The target is a surface-adhesin protein E-like domain-containing protein from an unclassified Rhodocyclales bacterium, or possibly one domain of it.

Target sequence: MRKAILMVLLTAMCSRAMADWVAIDDASYGRTYVNPGTISKSGELVKVWELIDLKQSREHEGKSFFSFTSEVEYDCVRKTFQVLNTAGLTEHMAKGEVIAGGAGPRQWRPVTGGTAAERSWRFVCGKK

Starting minibinder, 70 residues: MESPAFEGLSEEELMRLWEKAKARAEEEVDRMIKEGGLNESPGELDYFRSKLVIMFGFEYQEKDAKRLKQ

This is the structural model for those sequences.
Amino acid sequence: MRKAILMVLLTAMCSRAMADWVAIDDASYGRTYVNPGTISKSGELVKVWELIDLKQSREHEGKSFFSFTSEVEYDCVRKTFQVLNTAGLTEHMAKGEVIAGGAGPRQWRPVTGGTAAERSWRFVCGKK
Amino acid sequence: MESPAFEGLSEEELMRLWEKAKARAEEEVDRMIKEGGLNESPGELDYFRSKLVIMFGFEYQEKDAKRLKQ
């Protein structure tokens, strides 16, 4: 009786915690994830939140950060991307405090083959 | 997240701030390469840099905006 209730609660907690980020790449600087629950399509354009989890911390203004989250927009036809927002966080996996971030300059860039951007582009443009 | 940091700057001032942020991102990537922890294609570095630029843009914009408003 009590074990069934506990297992249901633990399962729900684990499912919620693990459902936000899907790993798509592992580069020398860190591992890149996408959040499928944030995918938003509008015509040829798709927005998604991504996470880069750094292998080594970096410093900015004397503060350490271990991860970035970014809102990225992909053009599924032109195969380009632009970064709309970024936030740097003090802990791995978007945990801790935001130390810097904001809106980007809205510049379209090519999605280059063999990169995390290409893997994210394939993922959000329907190439799962 | 809202970012009002760009209000009150002319287009020219904003371009200078982004140029500074881009240069800072290049420096960080160069430092990571020298440390031996970053060995990626140019396209991968461009993807990574495009996110770092925004991080560093807030630092430069905030400082410059305060100086220009005083």

The target's site consists mostly of strands and loops, mixing aromatic residues (Y29, F65, F68, F81) with charged ones (E50, R58, E61, R109). The binder meets it with two helices and their connecting loop. All structures and outcomes here are predictions, with no experiment behind them. Each trial modifies the parent sequence, the best binder so far.

## Trial 1: Positions 3 and 44

The substitutions are S to K at position 3, which has no steady target contact, and E to S at position 44. In helix 2, binder E44 hydrogen-bonds to target Y29 and A116 and lies near target D25. Should the pair go into affinity maturation?

Yes; it is predicted to boost binding and enters the parent sequence. Binder S44 only grazes target Y29 and T115, and binder K3 stays clear. Relieving repulsion from target D25 may outweigh the lost hydrogen bonds, though neither substitution is tested alone.

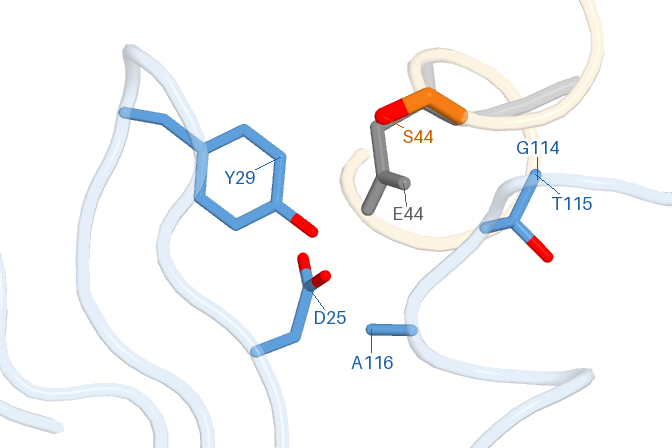
E to S at position 44 by target D25, Y29, T115 and A116, with the old side chain gray, the new orange and target residues blue. Dashes in these pictures mark polar contacts in a single prediction; a bond that most other predictions lack is treated as absent in the text.

## Trial 2: Positions 67 and 68

Late in helix 2, binder R67 brushes target W49, while binder L68 contacts target T69, N85 and A87. Does R to A at position 67, with L to F at position 68, give a stronger binder or a weaker one?

Neither; predicted binding is equivalent, so the parent sequence stays. Neither new residue keeps a steady contact, suggesting this end contributes little.

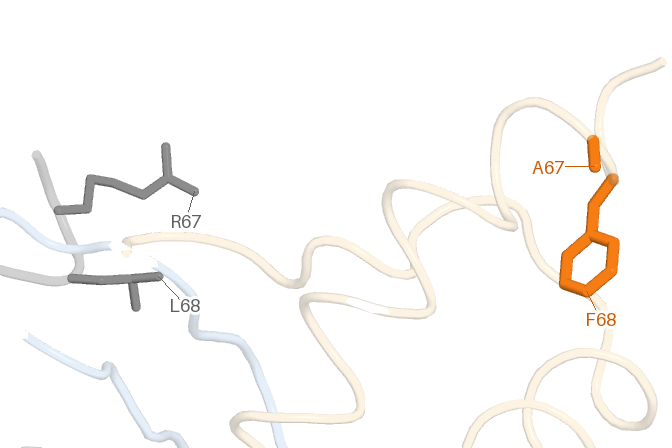
R to A at position 67 and L to F at position 68, with the old binder overlaid on the new pose.

## Trial 3: Positions 6 and 40

Binder F6 grazes target A103. In the connecting loop, binder E40 rests against target A27, S28 and Y29, hydrogen-bonding to that serine. How does F to L at position 6, with E to R at position 40, rate?

Very harmful, by prediction. Neither new residue holds the target. Arginine probably cannot replace glutamate as a hydrogen-bond acceptor, although position 6 may share the blame.

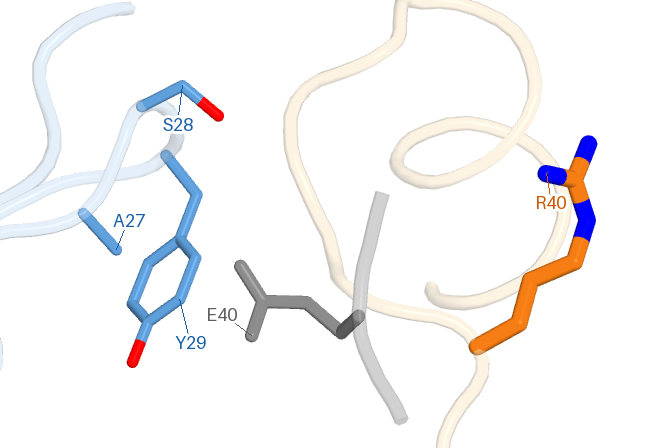
E to R at position 40 by target A27, S28 and Y29.

## Trial 4: Position 31

In helix 1, binder R31 lies near the like-charged target R58. Is the binder stronger or weaker with R to Q at position 31?

Neither; it is modelled on par with the parent sequence. Glutamine just reaches target R58, so any repulsion removed was probably minor.

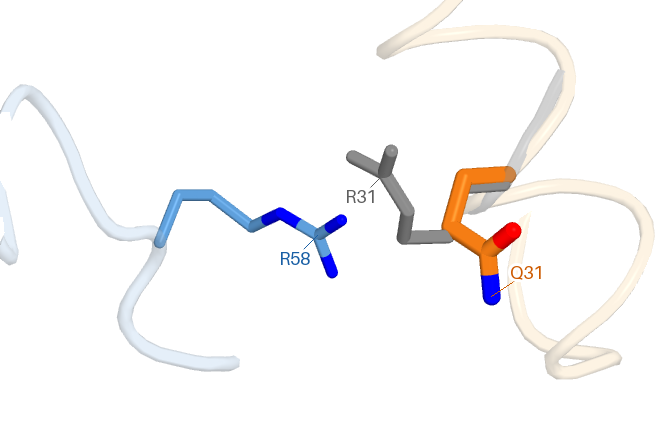
R to Q at position 31 by target R58.

## Trial 5: Position 60

In helix 2, binder Y60 leans on target V98 and I99. Does Y to T at position 60 tighten binding?

No, computed binding is essentially unchanged. Threonine gives up these contacts, which therefore seem dispensable.

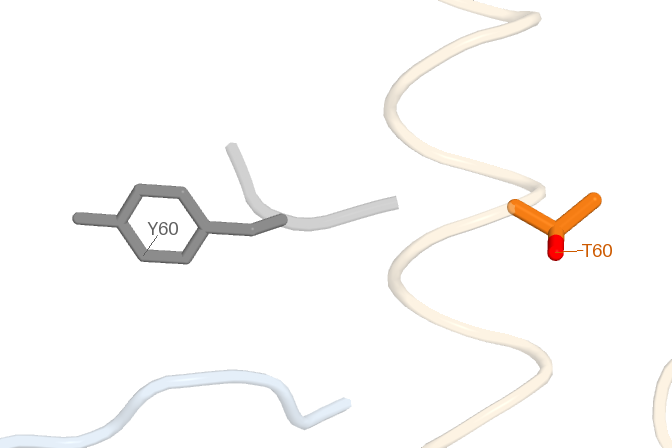
Y to T at position 60, with the old binder overlaid on the new pose.

## Trial 6: Positions 40 and 60

Binder E40 holds the target's S28 loop, and binder Y60 touches target V98 and I99. Is binding lower or higher after E to Y at position 40 and Y to W at position 60?

Lower, as predicted. Tryptophan preserves its position's contacts, but binder Y40 leaves the loop, and binder N39 loses its backbone hydrogen bond to target S28. Alongside trials 3 and 5, this points to position 40.

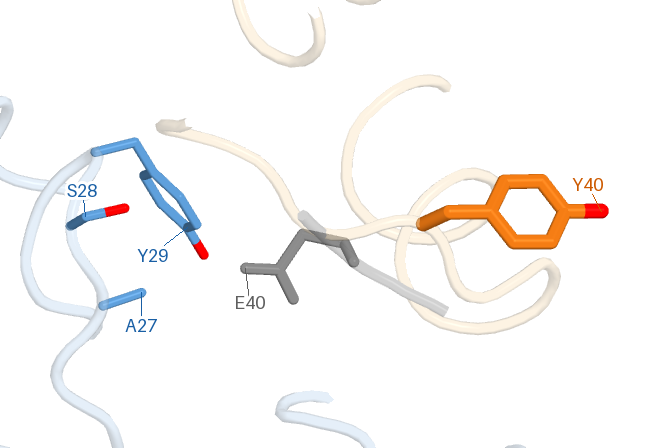
E to Y at position 40 by target A27, S28 and Y29.

## Trial 7: Position 55

In helix 2, binder M55 nestles among target F65, T86, A87, G88 and A100. Should M to Q at position 55 go forward?

No; it is expected to undermine binding. Glutamine hydrogen-bonds to the backbone of target E59 but retains only F65 from that patch. A polar amide probably suits this largely nonpolar surface poorly.

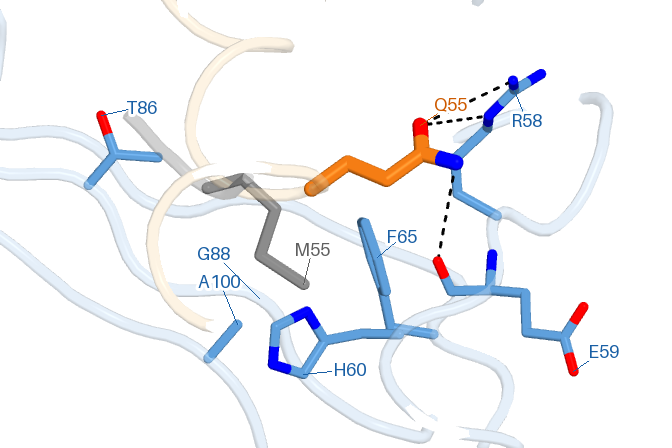
M to Q at position 55 by target E59, F65, T86, G88 and A100.

## Trial 8: Position 35

In helix 1, binder E35 forms a salt bridge with target R58. Which describes the binder after E to Y at position 35: stronger or weaker?

Neither; it is predicted to bind equivalently. Tyrosine finds no steady partner, so the bridge seems to add little.

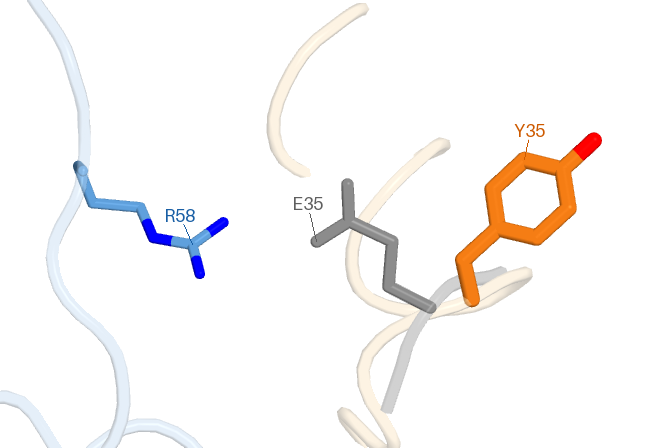
E to Y at position 35 by target R58.

## Trial 9: Position 38

In the connecting loop, binder L38 lies against target S28 and Y29. How does L to I at position 38 rate?

Neutral for predicted binding, most likely. Isoleucine, similarly sized and hydrophobic, keeps both partners.

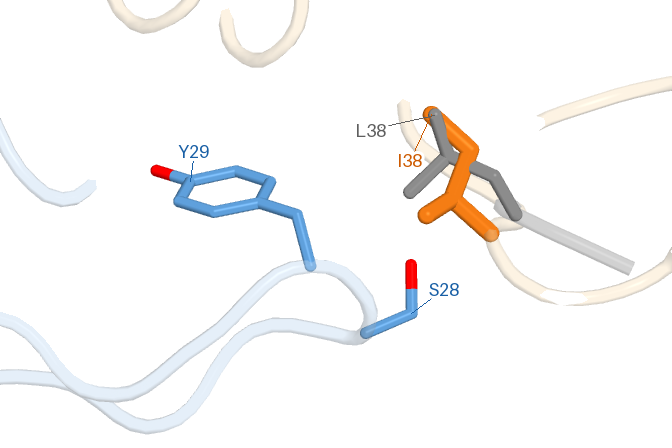
L to I at position 38 by target S28 and Y29.

## Trial 10: Position 51

In helix 2, binder K51 forms a salt bridge with target E50 and touches target F68, S70 and V83. Is the binder stronger or weaker with K to R at position 51?

Neither; it is computed to be about level. Arginine keeps the bridge, hydrogen-bonds to target S70 and contacts target I52, F68 and T86. Either long, positive side chain apparently serves.

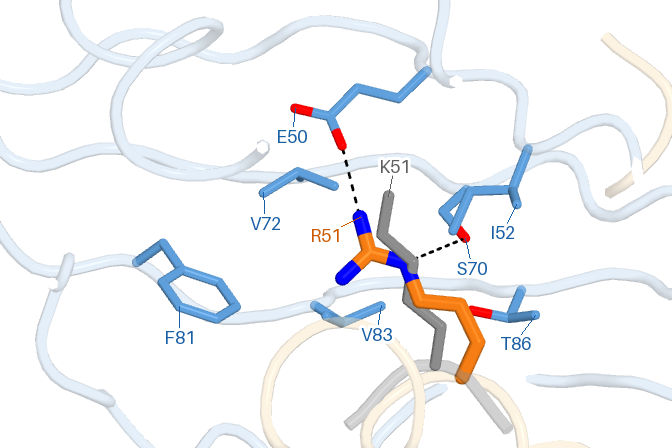
K to R at position 51 by target E50, I52, S70 and T86.

## Trial 11: Position 60

Binder Y60 still rests on target V98 and I99. Does Y to R at position 60 tighten binding?

No, modelled binding hardly changes. Like threonine, arginine makes no lasting contact, again suggesting this packing is optional.

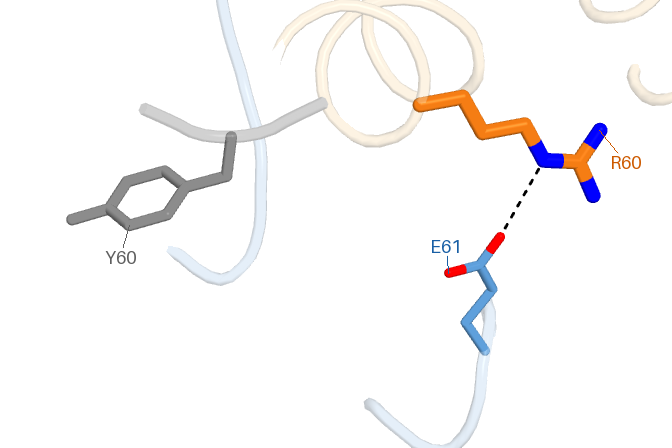
Y to R at position 60 by target E61, with the old binder overlaid on the new pose.

## Trial 12: Positions 1 and 47

Binder M1 has no steady contact. In helix 2, binder Y47 hydrogen-bonds to target E50 and sits against target F81, A116 and A117. Is binding lower or higher after M to S at position 1 and Y to R at position 47?

Far lower in the prediction, which cannot place the binder reliably and so offers no new contacts. Losing tyrosine's fit is the likelier cause, though the substitutions come together.

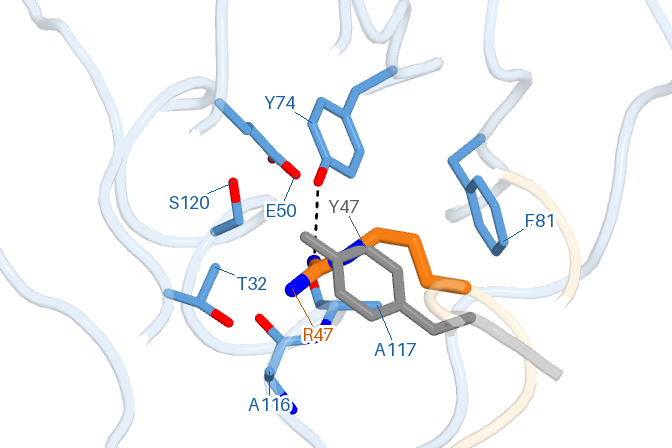
Y to R at position 47 by target E50, F81, A116 and A117.

## Trial 13: Positions 35 and 38

Binder E35 pairs with target R58, and binder L38 touches target S28 and Y29. Should E to K at position 35 and L to Q at position 38 go forward?

No; together they greatly undermine predicted binding. Lysine only brushes target Q56, glutamine keeps only target S28, and binder N39 and E40 lose some hold on that loop. Trial 8 suggests the lost bridge is not enough to explain this. Positive charge near target R58, lost hydrophobic packing, or both may be responsible.

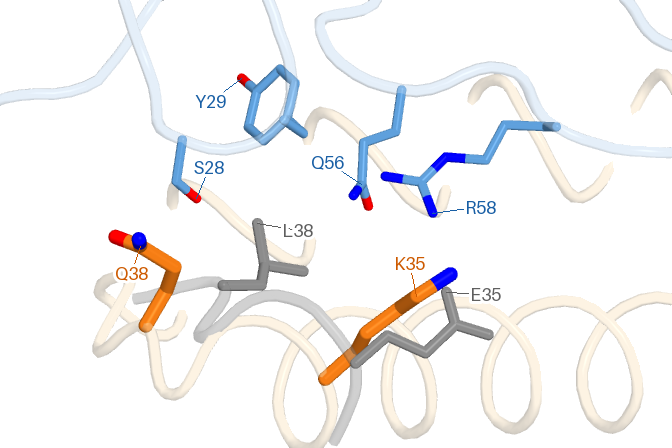
E to K at position 35 and L to Q at position 38 by target S28, Y29, Q56 and R58.

## Trial 14: Position 46

In helix 2, binder D46 forms a salt bridge with target R109. Does D to M at position 46 give a stronger binder or a weaker one?

Neither; expected binding is equivalent. Methionine lies against target F81, R109 and P110, perhaps repaying the lost bridge with packing.

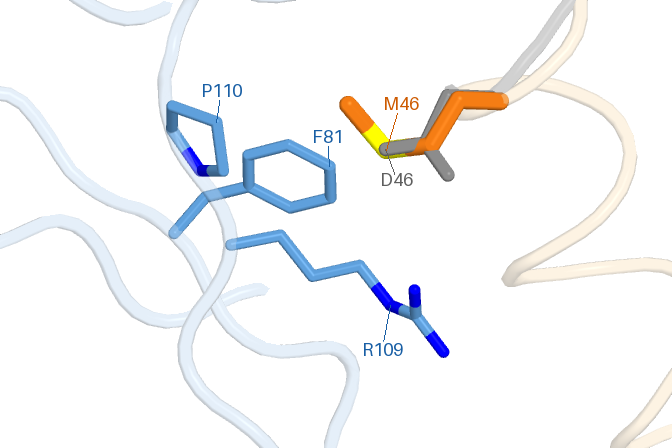
D to M at position 46 by target F81, R109 and P110.

## Trial 15: Position 47

Binder Y47 hydrogen-bonds to target E50 and contacts target F81, A116 and A117. How does Y to I at position 47 rate?

Very harmful to predicted binding, with no dependable placement of the binder. This isolates position 47 and suggests hydrophobicity alone is insufficient: isoleucine, like arginine, lacks tyrosine's ring and hydroxyl.

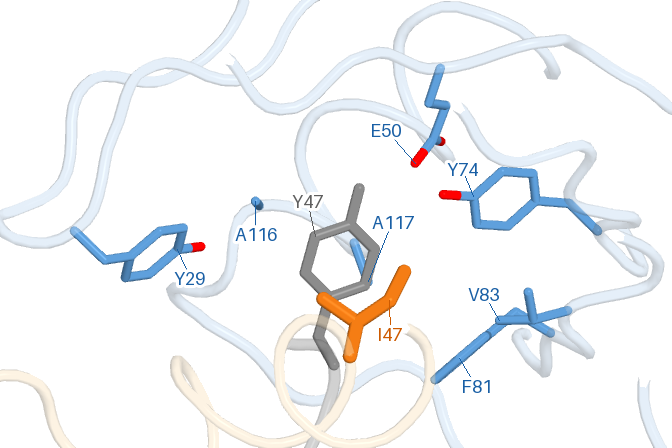
Y to I at position 47 by target E50, F81, A116 and A117.

## Trial 16: Position 59

In helix 2, binder E59 only grazes target G101. Is binding lower or higher after E to S at position 59?

Higher, by prediction, and the substitution joins the parent sequence. Serine hydrogen-bonds to target H60, which binder R24 and Y60 now also touch. The smaller side chain may allow a closer fit while removing negative charge near target E61.

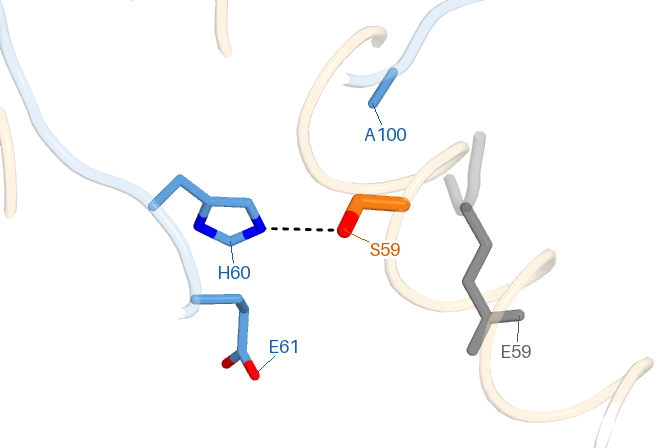
E to S at position 59 by target H60, E61 and A100.

## Trial 17: Position 36

In helix 1, binder G36 has no steady target contact. Does G to A at position 36 tighten binding?

Yes, modelled binding is tighter, and this becomes the parent sequence. Alanine merely brushes target R58. Elsewhere, binder R24 trades target E59 and H60 for a salt bridge with target E61, and binder E28 hydrogen-bonds to target H60. Alanine's own contact explains little; it may stabilize the helix.

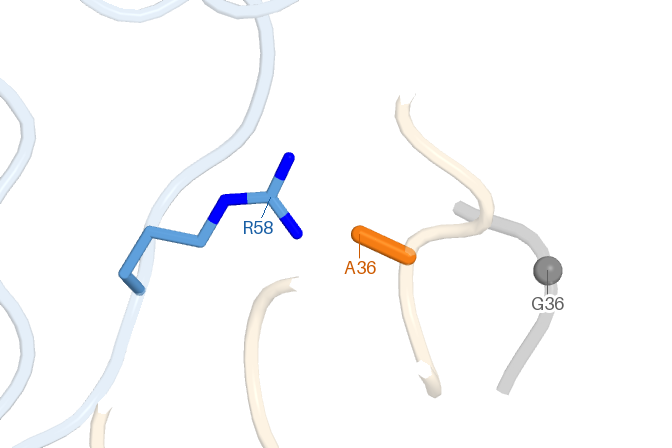
G to A at position 36 by target R58, with the old binder overlaid on the new pose.

## Trial 18: Positions 32 and 55

In helix 1, binder M32 touches target R58, while binder M55 covers target F65, T86, G88, I99 and A100. Should M to I at position 32 and M to E at position 55 go forward?

No; predicted binding falls sharply. Isoleucine loses contact, and glutamate retains only target A100. Charge on this nonpolar patch is probably costly, consistent with trial 7, though position 32 may contribute.

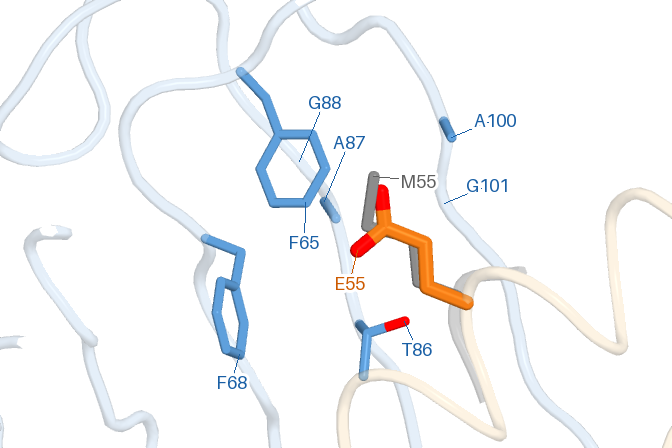
M to E at position 55 by target F65, T86, G88 and A100.

## What the target favors

The best design comes from trial 17 and is predicted to bind far better than the start, with a confidently modelled interface. It carries S to K at position 3, G to A at position 36, and E to S at positions 44 and 59.

Final sequence: MEKPAFEGLSEEELMRLWEKAKARAEEEVDRMIKEAGLNESPGSLDYFRSKLVIMFGFSYQEKDAKRLKQ

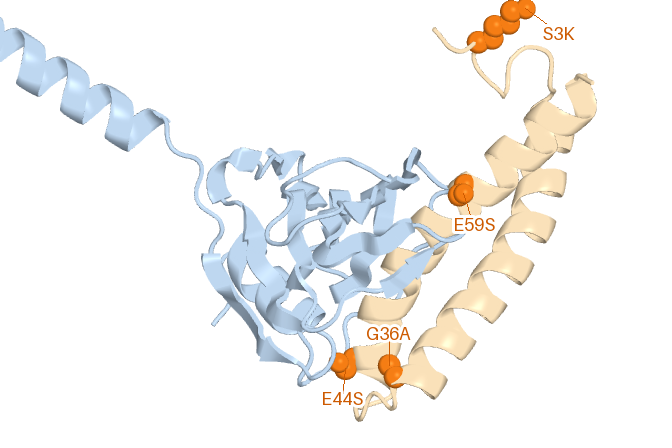
The final complex, with the target pale blue, the binder pale orange and side chains that differ from the start as orange spheres.

The predictions favor a binder anchored by tyrosine at position 47, against target E50 and F81, and nonpolar methionine at position 55, against target F65 and A100. Paired substitutions also suggest keeping glutamate at position 40 and a hydrophobic residue at position 38 for the target's S28 loop. Lysine or arginine serves at position 51, opposite target E50. Small residues are favored at the edges: alanine at position 36, serine at position 59 and probably serine at position 44. Binder positions 31, 46, 60, 67 and 68 tolerate change.

The predictions argue against replacing binder Y47 or E40, putting a polar or charged side chain at position 55, and combining lysine at position 35 with glutamine at position 38.